The target was a thioredoxin-like fold domain-containing protein from Mesorhabditis, possibly a single domain of it.

Target sequence: MNTKGNGFLEALKEKTLVRRDKTTAKGVDLIKDKEFIVIYVGASFLAGSARRNVENLKKFYEIMKDEKLEIIYLSQDNNEKEFTKHFHENHGNWLAVPPGTEDNEELMKTLENPTIPHVIVYNKLGFMCRRTTGTADLEKKEILDKWRAKNQNVQFRRGKSGDRQVSSQESQSKESDAVAKDKSGKK

Starting minibinder sequence: MKERELMEMKEIRKVFKKFTKKHPEVLEMLEKQVNSGDFDGFFTKQDYIYVLYWHFDRFYFKYKQSKQ

Folding the sequences together gives this model.
């Protein structure tokens, strides 16, 4: 449900994004012909999860090469040097918003300051299709069917509620809870 | 607009330890923020600690601004 009214795609239009080759593009030019915008909010200091998430996103990006889909890395790296190294060496040929910039902070605010790592997907109408912390479900083209169902919005609002991330989050939460309980047990 | 100064994780850890010892309610708040995430099996104990430090750094930046 897009009840938050955050306007992420509107804010993104006026931002400058960077490519791995250090060329830049304006958000409006990147998204005008896209069906889905995938925002990966992460950082290289999450050594295990960052590597695996980026690997999953690279496989996903290749699978989606014929789809109108773009990935944006909204970096939370500690500094520009670490960002540049991580993005240019490890990411796919998508775009990024460098850390520590006003644009980065504004975009984070419009996402309601998600924890990291996070993957958030918007459709071209600005509706949030997905908001989860992981990339494991980004394996097959069929996930677009779920996102496209949200594009039609009026089809079944009850279906949207039944498809809400609560069920998926409960499954992932049990895995995350096990990891978190180990950390909490030591406090 | 001023660019936010980014701290290295080693520096964040030092400040985090001192600050949260004096302010245990802030530690509780930050842990709630981290635990609100729906993490997959890629998320490790070290990742949890660094996400906690990341949340602290963002809180601490605002805290310092409010004191000035």
């Amino acid at each position: 449900m897009n009840t938050k009214g955050n306007g992420f795609l509107e804010a993104l239009k006026e931002k400058t994004l960077v490519r791995r080759d250090k060329t830049t593009a304006k958000g409006v030019d990147l998204i005008k012909d896209k069906e889905f915008i995938v925002i990966y909010v992460g950082a290289s200091f999450l050594a295990g999860s960052a590597r695996r998430n980026v690997e999953n996103l690279k496989k996903f990006y290749e699978i989606m090469k014929d789809e109108k889909l773009e990935i944006i890395y909204l970096s939370q790296d500690n500094n520009e040097k670490e960002f540049t190294k991580h993005f240019h060496e490890n990411h796919g040929n998508w775009l990024a918003v460098p850390p520590g910039t006003e644009d980065n902070e504004e975009l984070m605010k419009t996402l309601e300051n998600p924890t990291i790592p996070h993957v958030i997907v918007y459709n071209k109408l600005g509706f949030m299709c997905r908001r989860t912390t992981g990339t494991a479900d980004l394996e097959k083209k069929e996930i677009l069917d779920k996102w496209r169902a949200k594009n039609q919005n009026v089809q079944f609002r009850r279906g949207k509620s039944g498809d809400r991330q609560v069920s998926s989050q409960e499954s992932q939460s049990k895995e995350s809870d096990a990891v978190a309980k180990d950390k909490s047990g030591k406090k | 607009m001023k660019e936010r100064e980014l701290m290295e994780m080693k520096e964040i850890r030092k400040v985090f330890k001192k600050f949260t010892k004096k302010h245990p309610e802030v530690l509780e708040m930050l842990e709630k923020q981290v635990n609100s995430g729906d993490f997959d099996g890629f998320f490790t104990k070290q990742d949890y600690i660094y996400v906690l430090y990341w949340h602290f750094d963002r809180f601490y930046f605002k805290y310092k601004q409010s004191k000035q």

Every structure and binding outcome described here was predicted by computation, and none was measured.

The first mutant, E3Y, gave a large predicted loss against the starting design. E3, in the binder's N-terminal loop, had only grazed target G100. With tyrosine there the binder could not be placed reliably, a result that so marginal a contact did not explain.

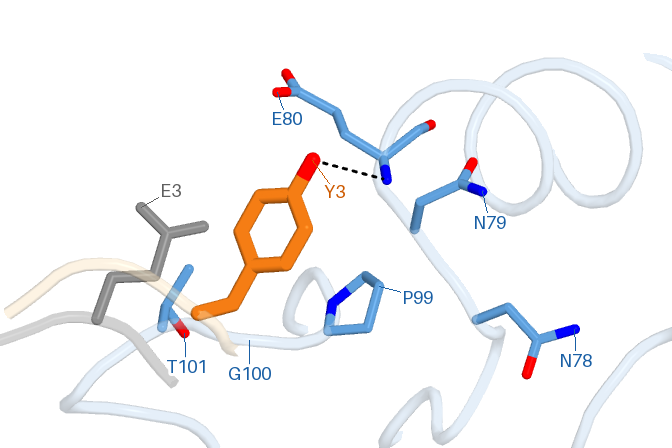
E3Y beside target N78, N79, E80 and P99 to T101, with the old side chain gray, the new one orange and target residues blue. These views use one predicted model apiece and draw its polar contacts as dashes; the text follows the consensus of the predictions, so the two can differ.

M7Q with Q33G came out far behind in the prediction, without a dependable binding mode. Binder M7 had formed a backbone hydrogen bond to target N78, while Q33, in helix 2, had brushed target T115. Glycine may have weakened that helix, but the two effects could not be separated.

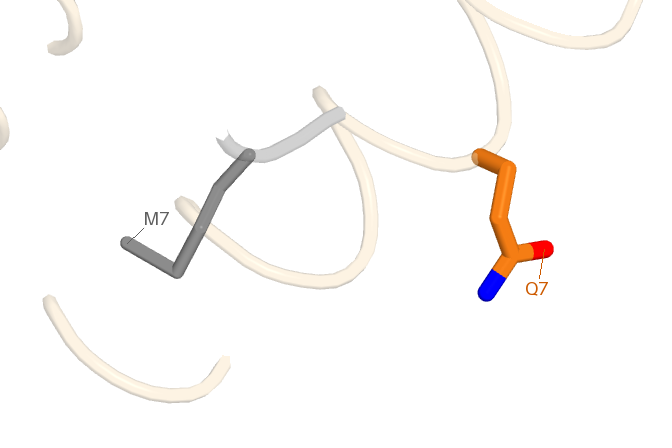
M7Q overlaid on the earlier pose, with no target residue near enough to draw.

E5R left predicted binding essentially unchanged and was not kept. Neither side chain at this loop position engaged the target consistently, which may explain why charge reversal was tolerated. The binder nevertheless shifted, losing M1's packing on target E102 and M7's bond to target N78.

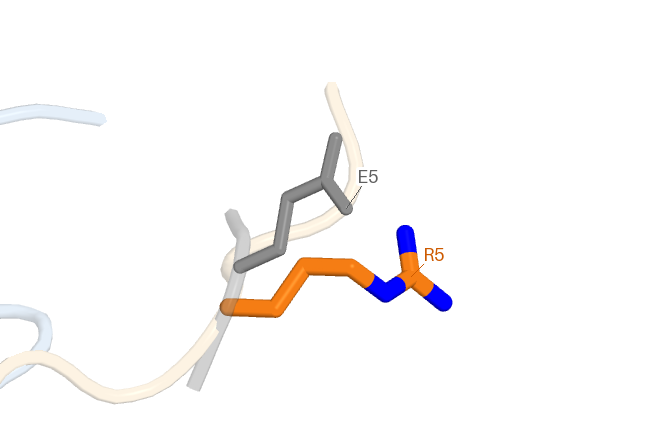
E5R, with no target residue within drawing range.

L6E was predicted to impair binding severely. The loop leucine had rested against target N78, N79, P99 and G100, and the mutant found no well-defined position. A carboxylate, costly to strip of water, was probably a poor substitute for hydrocarbon against this uncharged patch.

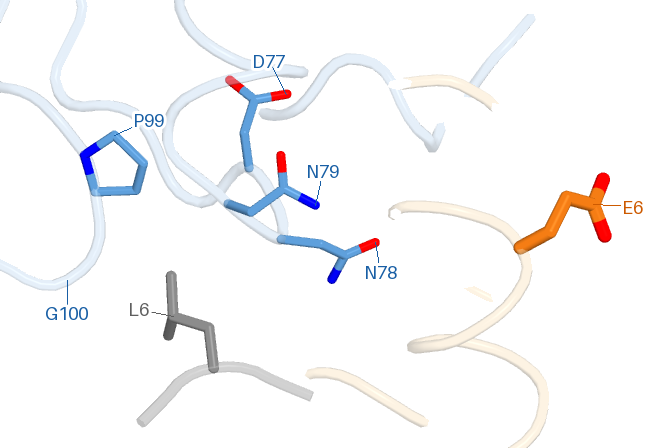
L6E overlaid on the earlier pose, near target D77 to N79, P99 and G100.

H55R brought a large predicted gain and became the incumbent. In helix 3, histidine had both packed against and hydrogen-bonded to target T115; arginine retained the hydrogen bond as the binder moved. The longer, more flexible donor may have allowed a better overall fit, although the local contacts alone did not account for the gain.

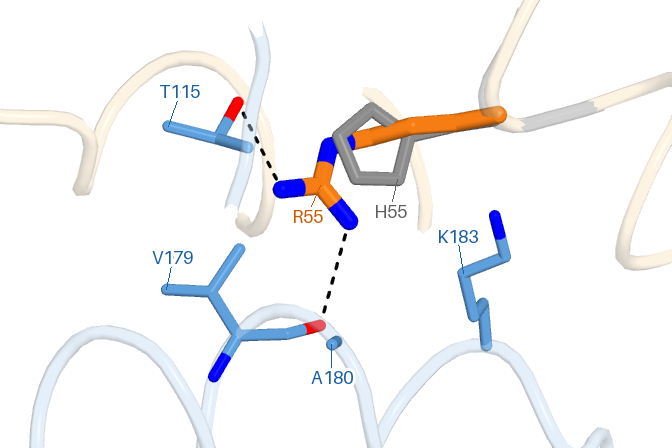
H55R with the old binder overlaid on the new pose, near target T115, V179, A180 and K183.

M9Y fell far behind this incumbent in the prediction. The methionine, in helix 1, had lain against target F45 and N78, and tyrosine left the complex poorly defined. A rigid ring perhaps could not fit where a flexible chain had.

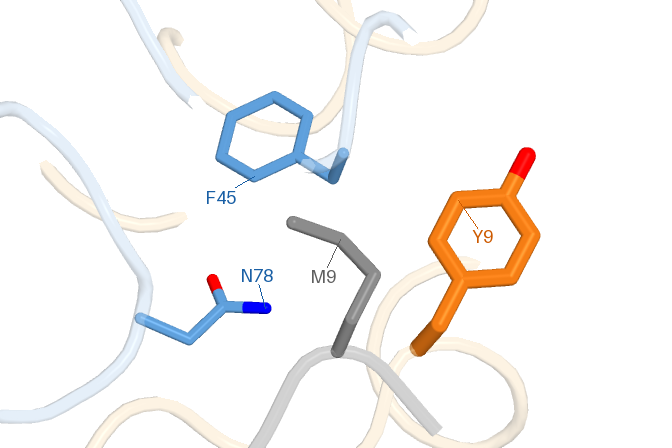
M9Y beside target F45 and N78.

For D38E, the prediction was a large loss, with no trustworthy placement of the binder. Loop residue D38 had made a backbone hydrogen bond to target T133. Since the charge was conserved, the extra methylene may have disturbed the local loop geometry.

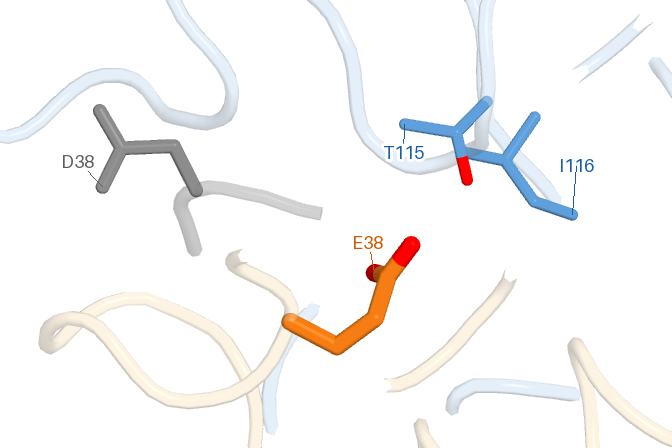
D38E overlaid on the earlier pose, near target T115 and I116.

V51M and R58L together were predicted to impair binding greatly, and their docking was uncertain. Both lay in helix 3, where V51 had packed against target I116 and R58 had hydrogen-bonded to target N113. Methionine might have crowded the first site, and leucine's side chain could not bond at the second, but neither was tested alone.

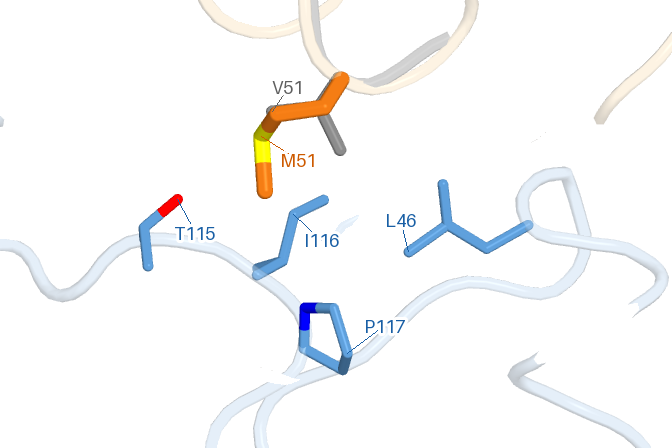
V51M overlaid on the earlier pose, near target L46 and T115 to P117.

F42D produced a predicted loss. The loop phenylalanine had covered target S49, R52 and N56, whereas aspartate engaged only R52, through packing and a salt bridge. Binder E3 gained contact with target T101, but binder D47 lost its hydrogen bond to the backbone of target S49. The ion pair apparently did not repay the loss of broad aromatic contact.

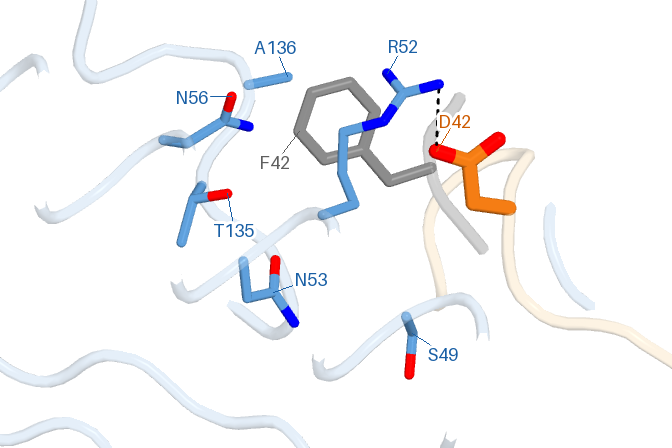
F42D among target S49, R52, N53, N56, T135 and A136.

The helix 3 double mutant D47Q and Y50D came out far behind, with no convincing predicted complex. D47 had packed on target L46 and hydrogen-bonded to both the backbone and side chain of target S49, while Y50 had packed on target F45. Altering the acceptor at 47, placing a charge against F45, or both could have been responsible.

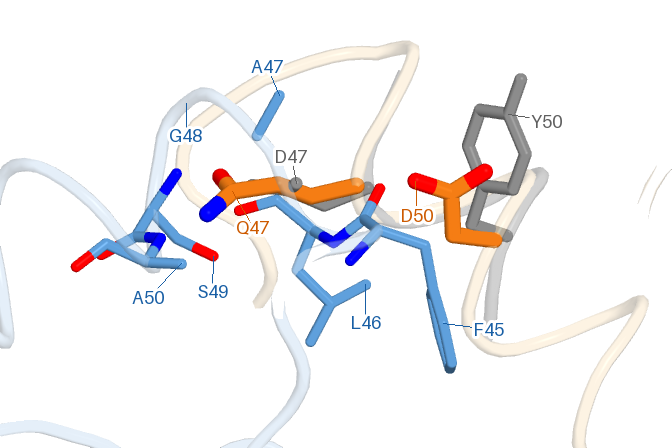
D47Q and Y50D overlaid on the earlier pose, beside target F45 to A50.

A large predicted loss followed D40V, which left the binder's position unresolved. D40 had only skimmed target T133 to A136, so lost contacts offered little explanation. The branched valine may have disfavored the shape of this binder loop.

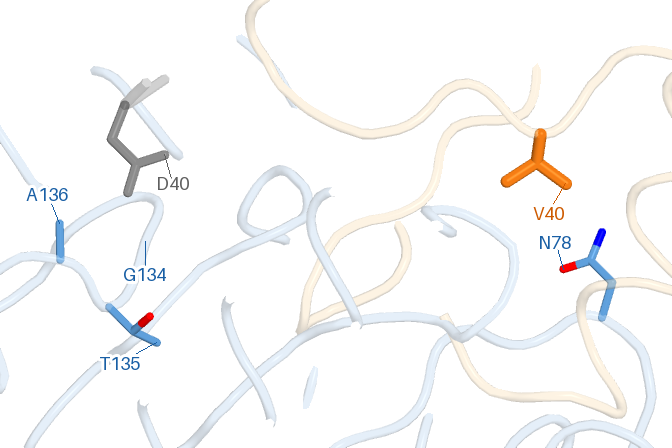
D40V overlaid on the earlier pose, near target N78 and G134 to A136.

R58Y was predicted to impair binding sharply and gave no reliable docking. It removed the arginine that had hydrogen-bonded to target N113. This suggested a need for a long, positively charged donor, consistent with the earlier mutant containing R58L.

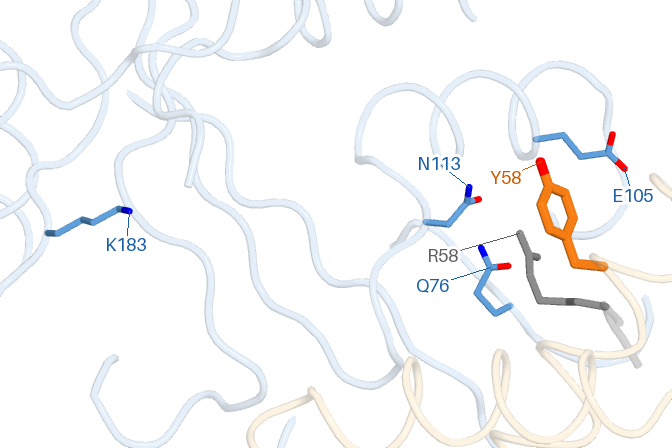
R58Y near target Q76, E105, N113 and K183.

G41P came out behind in the prediction. The loop glycine had made glancing contact with target R52, and proline made none that persisted. Binder D38, D40 and D47 picked up contacts with target T133, N53 and A47, respectively, but binder F39 lost its packing on target T115, P117 and T133. Proline's restricted backbone probably reshaped the loop at the expense of that aromatic contact.

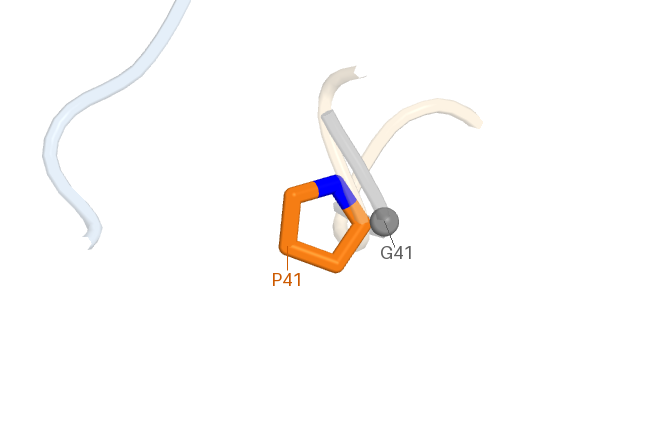
G41P, with no target residue close enough to show.

E3Y combined with E8D was predicted to improve binding, and this mutant became the incumbent. Where E3 had grazed target G100 and E102, Y3 formed a backbone-to-backbone hydrogen bond with G100 and packed along target T101, E102 and E105. Binder E8 had packed against and bonded to target N79, but near the like charge of target E82; the shorter D8 only brushed target N78, possibly easing repulsion. Binder M1 also gained a backbone bond with target E102, and R58 a salt bridge with target E105. Because E3Y alone had fared badly in the starting design, any benefit from it seemed to depend on E8D, H55R or both.

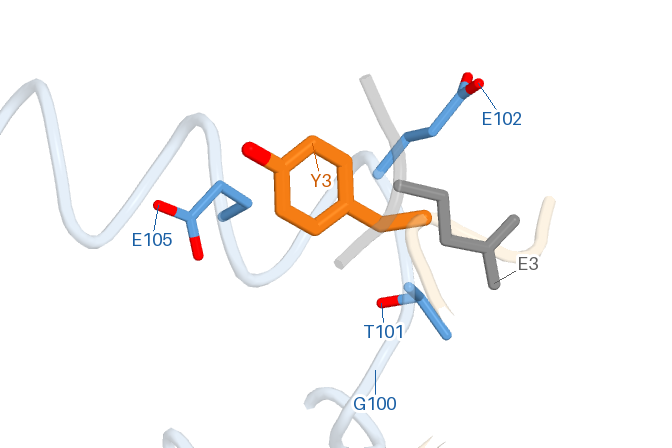
E3Y against target G100, T101, E102 and E105.

Y3F with M29F gave a large predicted loss and no settled arrangement. Phenylalanine kept the ring that had lain along target T101, E102 and E105 but lacked its hydroxyl. M29, in helix 2, had no lasting target contact, so added bulk there might have disturbed the binder's own fold. The loss could not be assigned to either mutation.

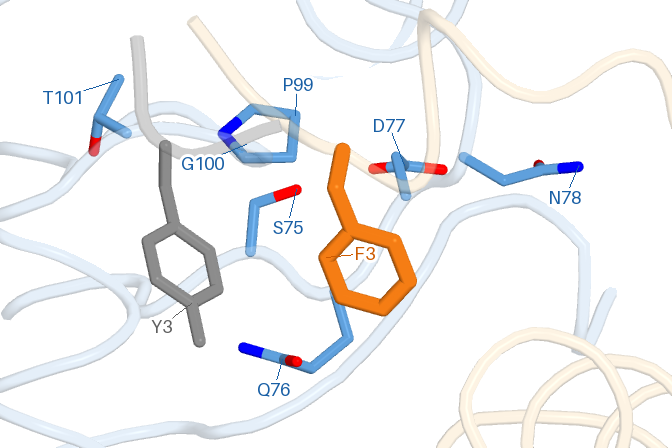
Y3F overlaid on the earlier pose, near target S75 to N78 and P99 to T101.

L6F and F39Y jointly came out behind in the prediction. F6 kept leucine's contacts with target N78 and G100 but not with N79 or P99. Y39 added a hydrogen bond to target T115 but no longer packed on target P117. The backbone bonds of binder M1 and M7 also disappeared, as did R58's salt bridge. One or both larger side chains may have unseated the binder.

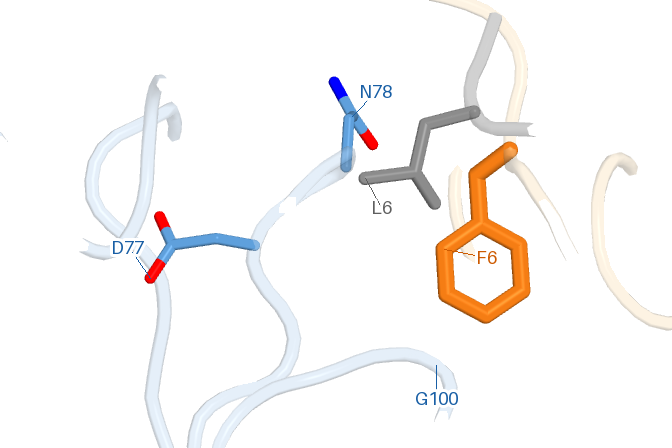
L6F with the old binder overlaid on the new pose, near target D77, N78 and G100.

Y3N was predicted to impair binding greatly. Asparagine packed only on target G100, giving up tyrosine's backbone bond there and its contacts with target T101, E102 and E105. Binder R4 gained a salt bridge with target E105, but M1 lost its backbone bond, and L6 and V51 parted from target P99 and L46, respectively. In this background, the tyrosine appeared to help hold the N-terminal loop in place.

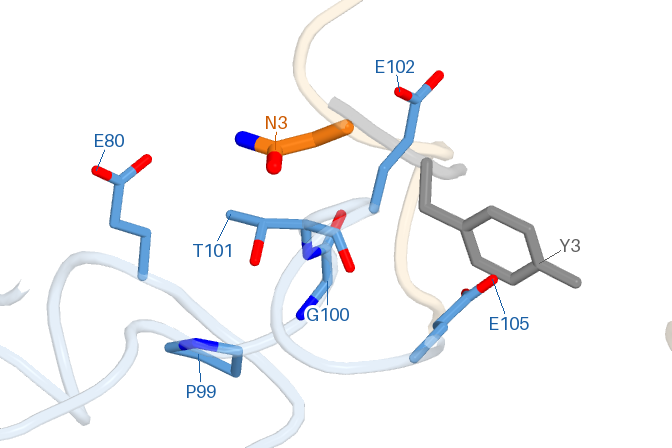
Y3N near target E80, P99 to E102 and E105.

I12F resulted in a large predicted loss. The helix 1 isoleucine had scarcely reached target N78, and phenylalanine had no consistent target contact. The binder shifted: Y3 moved off target T101 and E102 onto G100, and M1 lost its backbone bond to target E102. The ring may have acted indirectly, by altering packing within the binder.

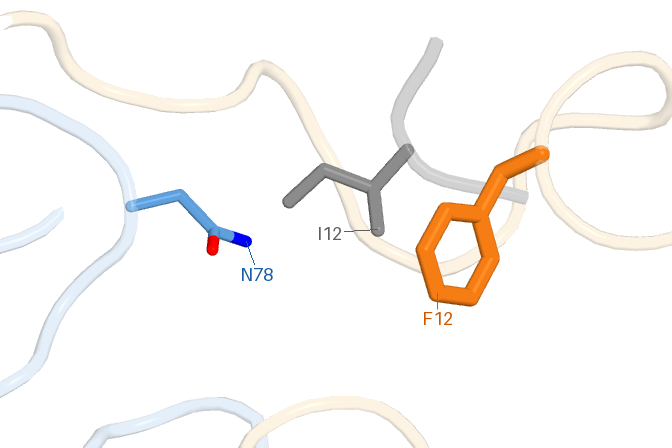
I12F near target N78.

The best design carried E3Y, E8D and H55R, and came out far ahead of the start in the prediction, with a confidently modelled interface.

Final sequence: MKYRELMDMKEIRKVFKKFTKKHPEVLEMLEKQVNSGDFDGFFTKQDYIYVLYWRFDRFYFKYKQSKQ

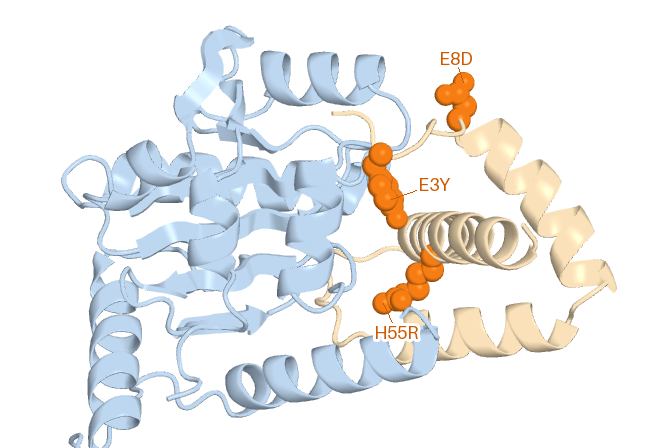
The final complex, with the target pale blue, the binder pale orange and the side chains that differ from the start as orange spheres.

Overall, the predictions favored a binder that covered target F45, L46 and I116 with hydrophobic side chains, supplied by M9, Y50, V51 and W54. W54 also reached target Q76, M108 and T115, though it was never varied. Beside this patch, they favored arginine at binder position 55 to bond with target T115 and at 58 to meet target Q76, N113 and E105, with D47 bonding to target S49. The central loop presented phenylalanines, F39 and F43 against target P117 and F42 against target R52. The N-terminal loop did best with leucine at 6 against target N78, N79, P99 and G100, and with tyrosine at 3 along target G100 to E102 and E105, the latter only alongside D8 and R55. The predictions disfavored acids in place of L6 or F42, aromatic rings at 9, 12 or 58, and the substitutions tried at 38, 40 and 41, where loop shape probably mattered. New polar contacts did not appear to make up for lost packing.